User: The target is the PD(D/E)XK endonuclease domain-containing protein from Tsarbombavirus BCP78.

Target sequence: MMTPIQKGNIGVGMAIGYYTSKGYNVSIPLNDNQDYDLIADINNELKKVQVKTSLATSDNGMYQVYLRTITSSTTGVKKIKNFQDSTVDYLFVATGSGTMYQIPKDVVTQKNQLSLTAKYDCYKVGFMSIS

Starting minibinder: SVEEEAEKALKELRERAEKKGENAYVFEFILEGGPPAYAVMLQDKKDPDKQKVYVAKSEDASSAEEAKRELVELLRELLEELER

Predicted complex (target, then binder):
Amino acid sequence: MMTPIQKGNIGVGMAIGYYTSKGYNVSIPLNDNQDYDLIADINNELKKVQVKTSLATSDNGMYQVYLRTITSSTTGVKKIKNFQDSTVDYLFVATGSGTMYQIPKDVVTQKNQLSLTAKYDCYKVGFMSIS
Amino acid sequence: SVEEEAEKALKELRERAEKKGENAYVFEFILEGGPPAYAVMLQDKKDPDKQKVYVAKSEDASSAEEAKRELVELLRELLEELER
Repeated sequence: MMTPIQKGNIGVGMAIGYYTSKGYNVSIPLNDNQDYDLIADINNELKKVQVKTSLATSDNGMYQVYLRTITSSTTGVKKIKNFQDSTVDYLFVATGSGTMYQIPKDVVTQKNQLSLTAKYDCYKVGFMSIS
Repeated sequence: SVEEEAEKALKELRERAEKKGENAYVFEFILEGGPPAYAVMLQDKKDPDKQKVYVAKSEDASSAEEAKRELVELLRELLEELER
């Protein structure tokens, strides 16, 4: 069983494994101040990818993806990061059931969170398990 | 069987990784049009952002058994790396 820290950090590793397994080169930014988690070279086009994990369903049985995060700085000023303000090409989501999605940014119209309903089935790219 | 070999190699890899303060995971990817693909991740326990991801040579595999064999080879290579 993974701790909350392990859950949060394993998603990028899953995405690296996915893209590399497809034969795409992956680049990771050295500084953690970008609005993307990795760049995938897909058919000679560099694509910015933001990675999210959704490990448990909500009360309605759907995996939820949070698109707006609020953090506090050491000075007490809240920082709000919105997915809609990002410059990424794709939102990559790995769910607790193992289903992986690659969702184009322009398909994601929600501001705060996205429920992975059947509307997004066409963006499933595969299945993953961890042991 | 290849499944038993993989389980044994993974168990050994985890034991060796533990001594070096790392977690070890195997990812199995079910992708369209081919056998499964496998990757192994070694993750630093104190700095989880320090991750090394190794992908098995599944492109040479024509079957699930061959893909799992490539995973076993990768796990054994990583075991040798960690024995140092």

All structures and binding effects discussed here are predicted rather than measured.

What does L10→Y/L31→K/M41→L do to the binder?

Reply: Predicted affinity falls sharply. In the starting design, binder L10 in helix 1 grazes target S131, loop residue L31 rests against target Y18, and M41 in strand 2 meets target I10. The variant cannot be placed reliably on the target, so its contacts are unknown. A charge at the hydrophobic L31 contact may be costly, but no mutation is isolated. The start remains the reference, the best design so far, on which each variant is built.

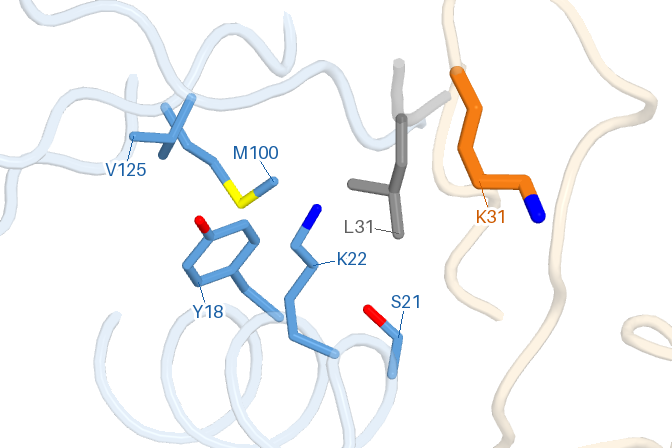
L31→K is shown with the old side chain gray, the new one orange, and target Y18, S21, K22, M100 and V125 blue. Dashes in these pictures mark polar contacts in a single prediction; the discussion ignores those that don't recur across predictions.

User: What about Q43→L/S58→F/K68→R?

Reply: This variant ranks far lower and is set aside. Binder Q43 in strand 2 only brushes target Q6 and N9, while S58 in a loop and K68 in helix 2 have no stable contact. The new binding mode is uncertain, and these sparse contacts do not explain the drop.

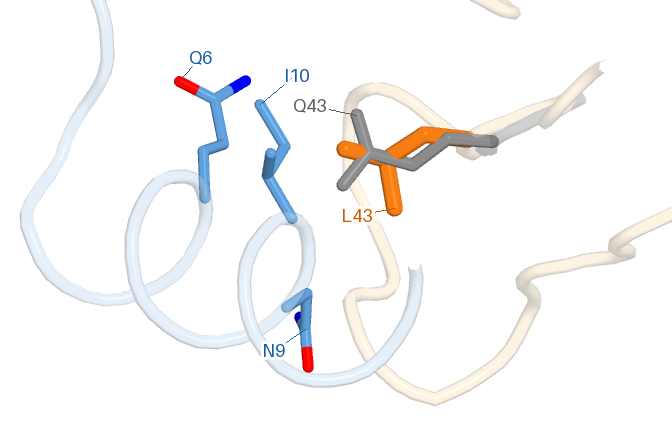
Q43→L is shown with target Q6, N9 and I10.

User: And Q51→F alone?

Reply: It is expected to help, and becomes the reference. Binder Q51 in strand 3 hydrogen-bonds to the backbone of target N9 and G13, whereas F51 lies against N9, V12 and I16 on that helix. Binder M41 also gains target G13, while binder P48 loses target N9. The aromatic ring probably suits this largely nonpolar patch better than an amide, which is costly to pull out of water.

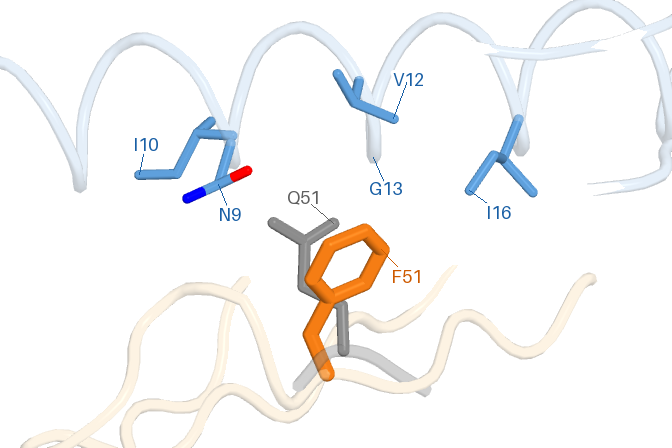
Q51→F is shown with target N9, I10, V12, G13 and I16.

User: How does R16→E/F51→I/K52→R compare?

Reply: It ranks about the same, so the reference keeps F51. The smaller I51 only skims target N9, V12, G13 and I16. Binder M41 loses target G13, and binder D49 loses a hydrogen bond to target N9. Binder positions 16 and 52 stay off the interface. The contacts do not explain why these losses leave the ranking unchanged.

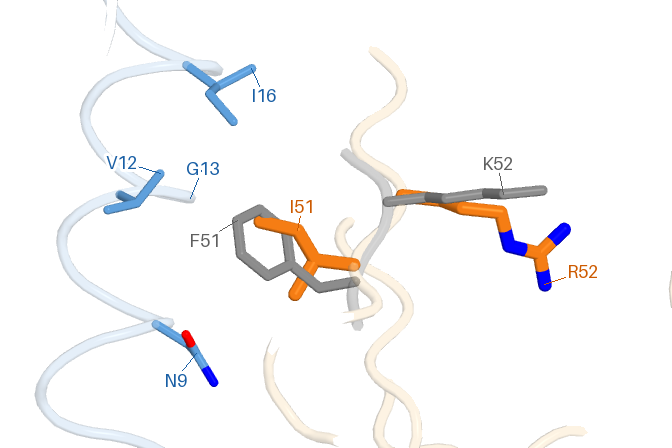
F51→I/K52→R is shown with target N9, V12, G13 and I16.

User: What happens with N23→H/F29→L/P48→Y?

Reply: Predicted affinity falls, and the reference stays. Binder F29 in strand 1 sits among target M14, G17, Y18, M100 and M128, but leucine reaches only Y18 and M128. H23 loses a faint contact with target Q6, and Y48 meets target I5 as proline does. Poorer filling of the site around F29 is a plausible cause, though not tested alone.

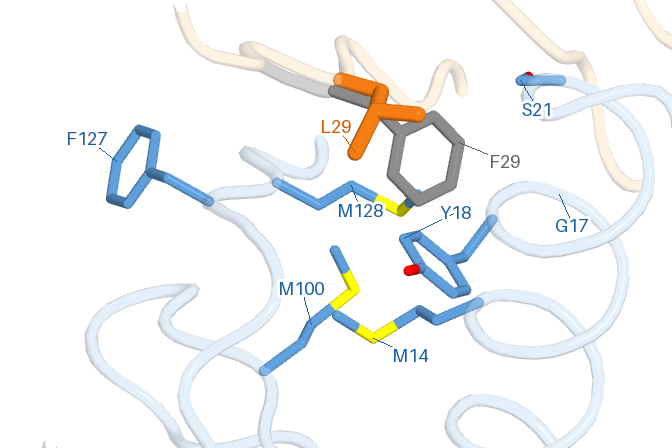
F29→L is shown with target residues including M14, G17, Y18, M100 and M128.

User: And F29→N/I30→R/A39→H?

Reply: The combination is expected to hurt and is not kept. Binder N29 hydrogen-bonds to target S21 but retains only M128 of the ring's partners. R30 preserves the backbone hydrogen bond and packing with target F127. In strand 2, A39 grazes target G17, whereas H39 presses against G17 and M128 and bonds to the G13 backbone. Binder L31 loses target Y18, and M41 shifts from target I10 and G13 to N9. The new polar contacts apparently fail to repay the lost hydrophobic packing.

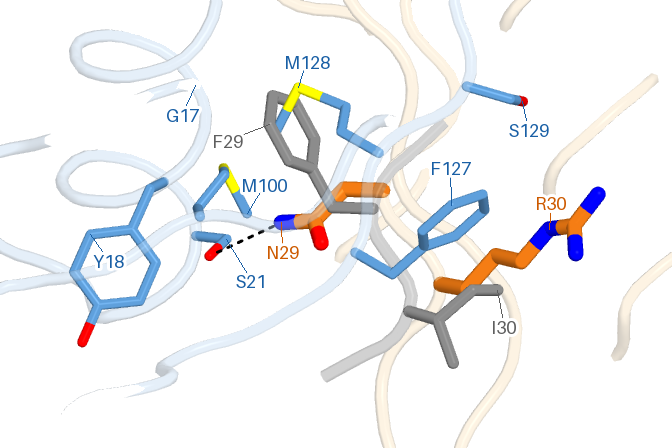
F29→N/I30→R is shown with target residues including Y18, S21, F127 and M128.

User: What does R14→I/Y25→T/F51→W do?

Reply: It ranks far lower, leaving the reference in place. Binder R14 in helix 1 hydrogen-bonds to the backbone of target S131, Y25 in strand 1 bonds to target Q6 and covers I10 and I130, and F51 lies on the target helix. With all of them replaced, no dependable complex emerges, so the damage cannot be apportioned.

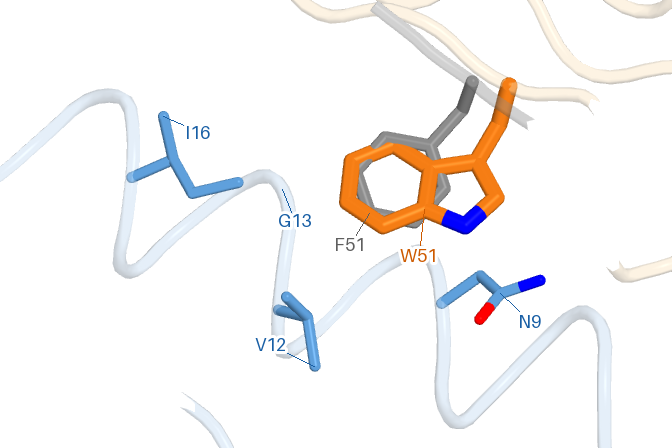
F51→W is shown with target N9, V12, G13 and I16.

User: How about E18→D/K57→L/E59→P?

Reply: Predicted affinity falls, so these are dropped. None of the original binder residues holds a steady contact, and the only new one is a light touch of loop residue L57 on target T20. The contacts offer no explanation. Aspartate may weaken helix 1, or proline may constrain the loop.

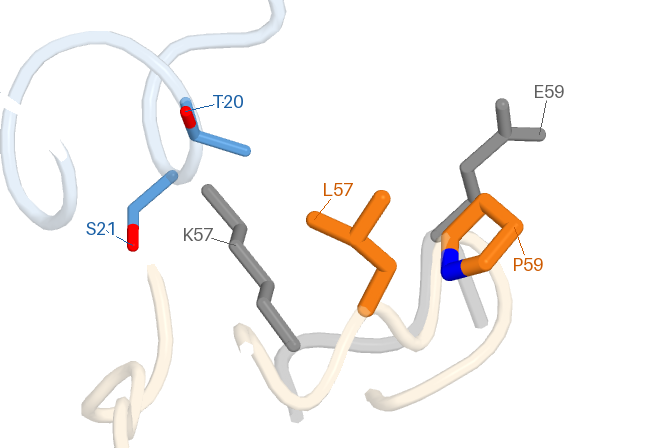
K57→L/E59→P is shown with target T20 and S21.

User: What about E28→K/I30→E/D49→K?

Reply: This variant ranks higher, and all three mutations join the reference. Binder positions 28 and 30 keep their backbone hydrogen bonds to target S129 and F127, and E30 still lies against F127, although the side-chain bond from E28 to S129 disappears. In a binder loop, D49→K trades a hydrogen bond to target N9 for a salt bridge with target D32. That charge pair may drive the gain, but it is not isolated.

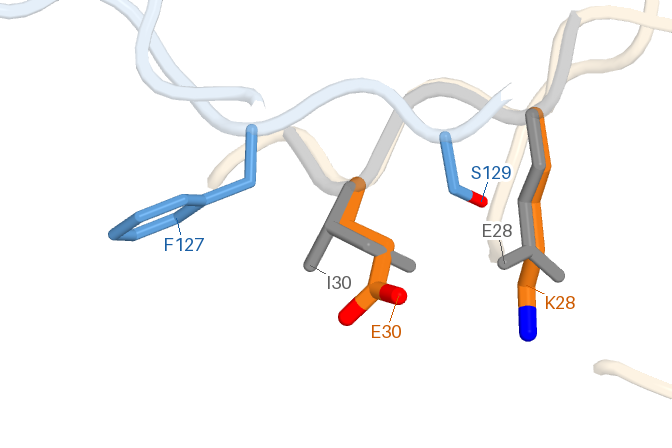
E28→K/I30→E is shown with target F127 and S129.

User: And A24→L/K28→R/E30→Q?

Reply: It is expected to hurt badly and is not carried forward. Along binder strand 1, position 24 still grazes target S131, R28 keeps the backbone bond to target S129, and Q30 keeps the bond and packing with target F127. The essentially unchanged contacts leave the loss unexplained.

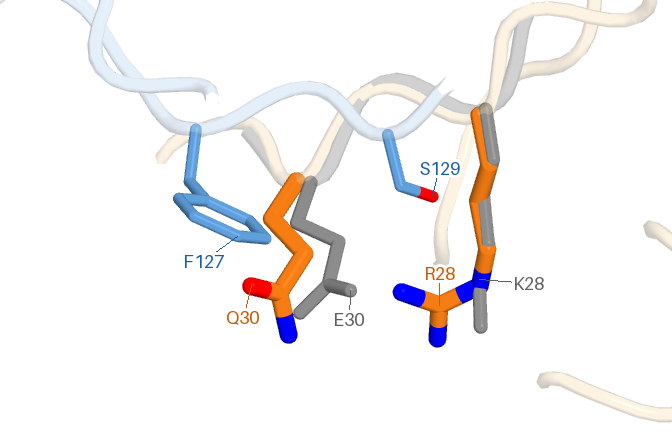
K28→R/E30→Q is shown with target F127 and S129.

User: What follows from R16→V/G34→E/E59→K?

Reply: Predicted affinity rises, making this the reference. Binder G34, in a loop, has no lasting contact, but E34 forms a salt bridge with target K22, and binder L31 now also leans against that lysine. Binder positions 16 and 59 remain off the interface. Pairing the lysine's charge while covering its nonpolar stem is a reasonable explanation, though the other mutations may contribute.

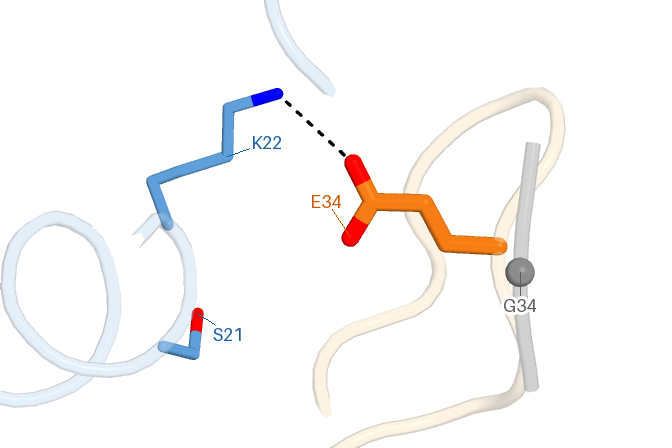
G34→E is shown with target S21 and K22.

User: How does E22→I/L31→F/L79→K fare?

Reply: The ranking hardly moves, and the reference stands. Binder F31 meets target Y18 and K22 just as leucine does, while binder positions 22 and 79 make no stable contact either way. Position 31 appears to accept either hydrophobic side chain, with no evident reward for extra bulk.

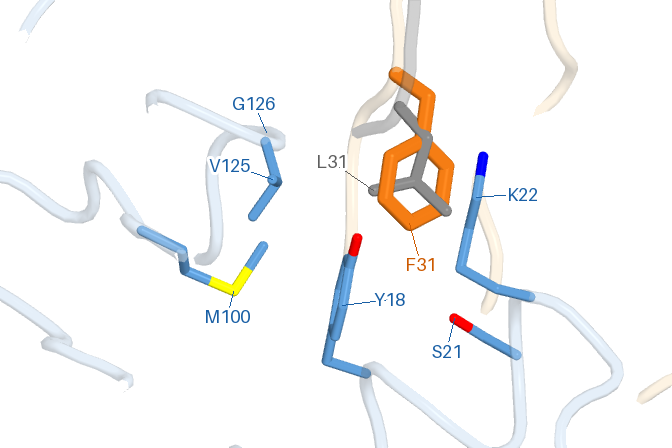
L31→F is shown with target residues including Y18, S21 and K22.

User: And A24→V by itself?

Reply: It is expected to make little difference and is not adopted. Either residue only brushes target S131, suggesting there is little for a larger side chain to grip. Binder V55 picks up target S21 without apparent benefit.

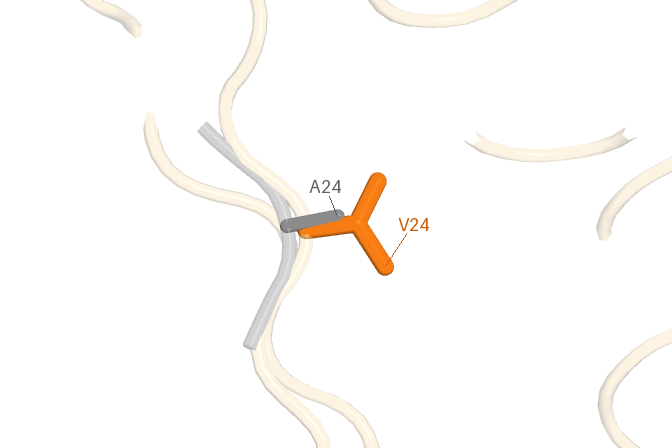
A24→V is shown, with no target residue near enough to draw.

User: What about Y25→W/F51→W/V55→E?

Reply: Predicted affinity falls steeply, so the reference is unchanged. Binder W25 retains target I10 and I130, W51 keeps target V12 and I16 while trading N9 for I10 and G13, and E55 meets target T20 as valine does. Binder M41 loses target I10, V53 exchanges target G13 for T20, and K59 bonds to the backbone of target S21. The bulky rings may displace neighboring contacts, and glutamate may be costly to bury. Both variants containing W51 rank far lower, but neither isolates it.

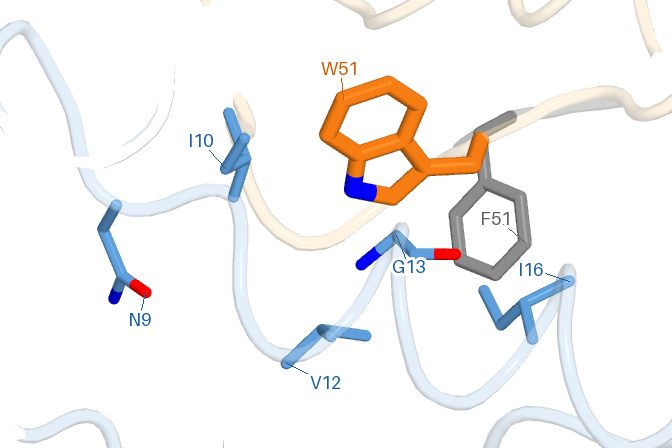
F51→W is shown with target N9, I10, V12, G13 and I16, the old binder overlaid on the new pose.

User: What does K8→R do?

Reply: Predicted affinity stays level, and K8 is retained. Neither side chain at this position in binder helix 1 engages the target, and the charge is conserved.

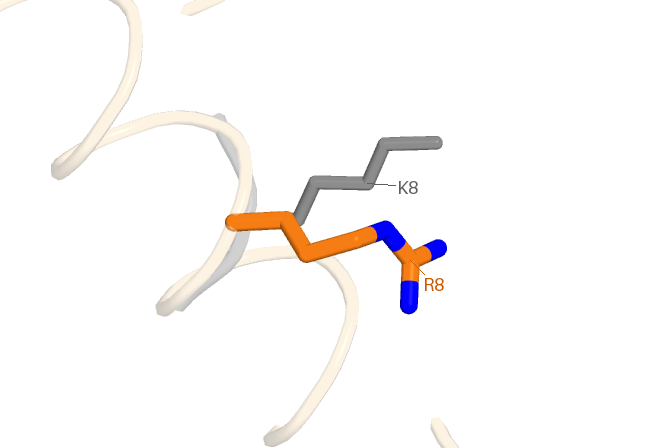
K8→R is shown, with no target residue near enough to draw.

User: And R14→K/A39→I/M41→R?

Reply: This ranks far below the reference and is discarded. Binder R14 bonds to the backbone of target S131, A39 grazes target G17, and M41 covers target I10 and G13. The variant's placement is too uncertain to read contacts from. Target glycines allow a close approach, so a branched residue at 39 or a charge at 41 may fit poorly, but neither is tested alone.

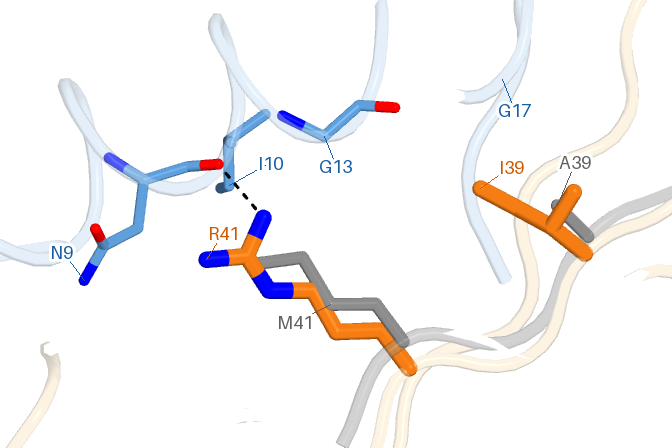
A39→I/M41→R is shown with target N9, I10, G13 and G17.

User: How about V26→N/L31→K/F51→T?

Reply: These are expected to hurt greatly, and none is kept. Binder N26 retains the backbone bond to target S131 and adds a side-chain bond. However, K31 gives up packing with target Y18 and K22 and puts a positive charge near that lysine, while T51 loses hold of the target helix. Binder F27 loses target M128, although P48 gains packing and a hydrogen bond with target N9, and V55 reaches target S21. Repulsion and lost hydrophobic cover probably outweigh the additions, consistent with the earlier variant containing K31.

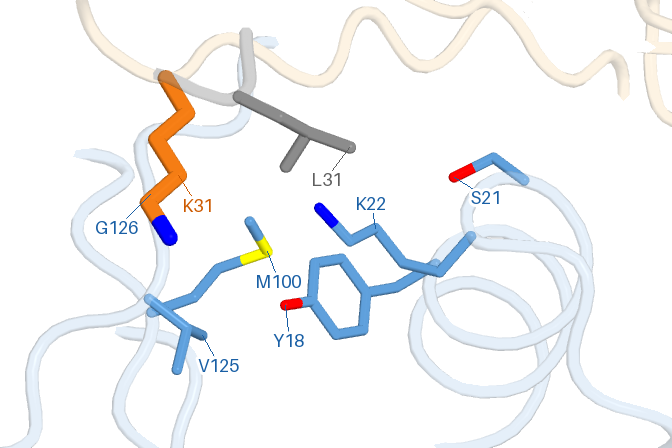
L31→K is shown with target residues including Y18, S21 and K22.

User: What happens with V72→I?

Reply: It ranks alongside the reference, which keeps V72. This position in binder helix 2 has no persistent target contact with either residue, so the conservative swap seems tolerated.

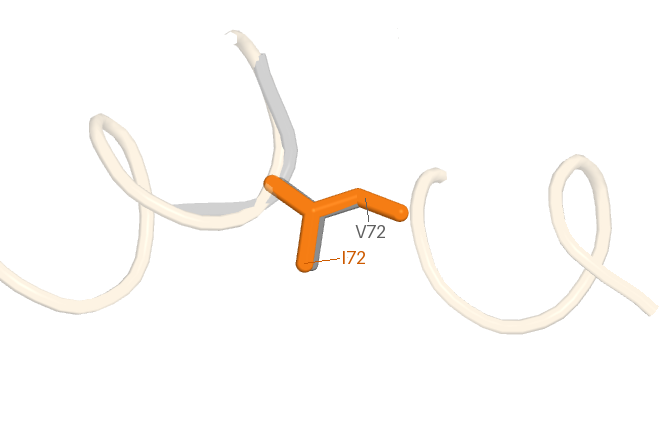
V72→I is shown, with no target residue near enough to draw.

User: Which design ranks highest overall?

Reply: The one carrying R16→V/E28→K/I30→E/G34→E/D49→K/Q51→F/E59→K. It ranks far above the start, and its interface is predicted with confidence.

Its sequence is: SVEEEAEKALKELREVAEKKGENAYVFKFELEGEPPAYAVMLQDKKDPKKFKVYVAKSKDASSAEEAKRELVELLRELLEELER

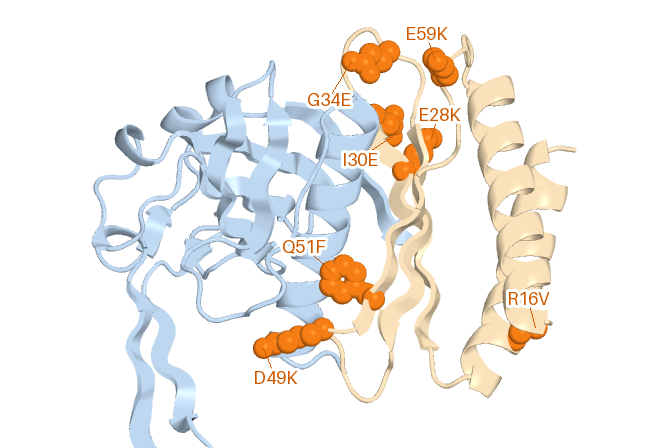
The whole final complex is shown with the target pale blue, the binder pale orange, and side chains that differ from the start as orange spheres.

User: What does this target want from a binder?

Reply: The predictions favor a strand paired with the target's own, with binder V26, K28 and E30 bonding backbone to backbone with target S131, S129 and F127, and binder R14 also holding S131.

Beside it, they favor a hydrophobic sheet face over the target helix. Binder aromatics Y25, F27 and F29 cover target I10, M14, Y18, M100, M128 and I130, while nonpolar M41, V53 and V55 follow the helix from target I10 to T20. Phenylalanine at binder 51, against target V12 and I16, is the only gain traced to a single mutation. At the edges, they favor leucine or phenylalanine at binder 31 and complementary charges, with E34 facing target K22 and K49 facing target D32, though each salt bridge arrives with other mutations.

The lower-ranking combinations suggest avoiding a positive charge at binder 31, smaller or polar residues at 29, threonine or tryptophan at 25 and 51, bulk at 39, and charge at 41 or 55. Intact strand pairing is not enough, since predicted affinity can fall sharply even when it is preserved.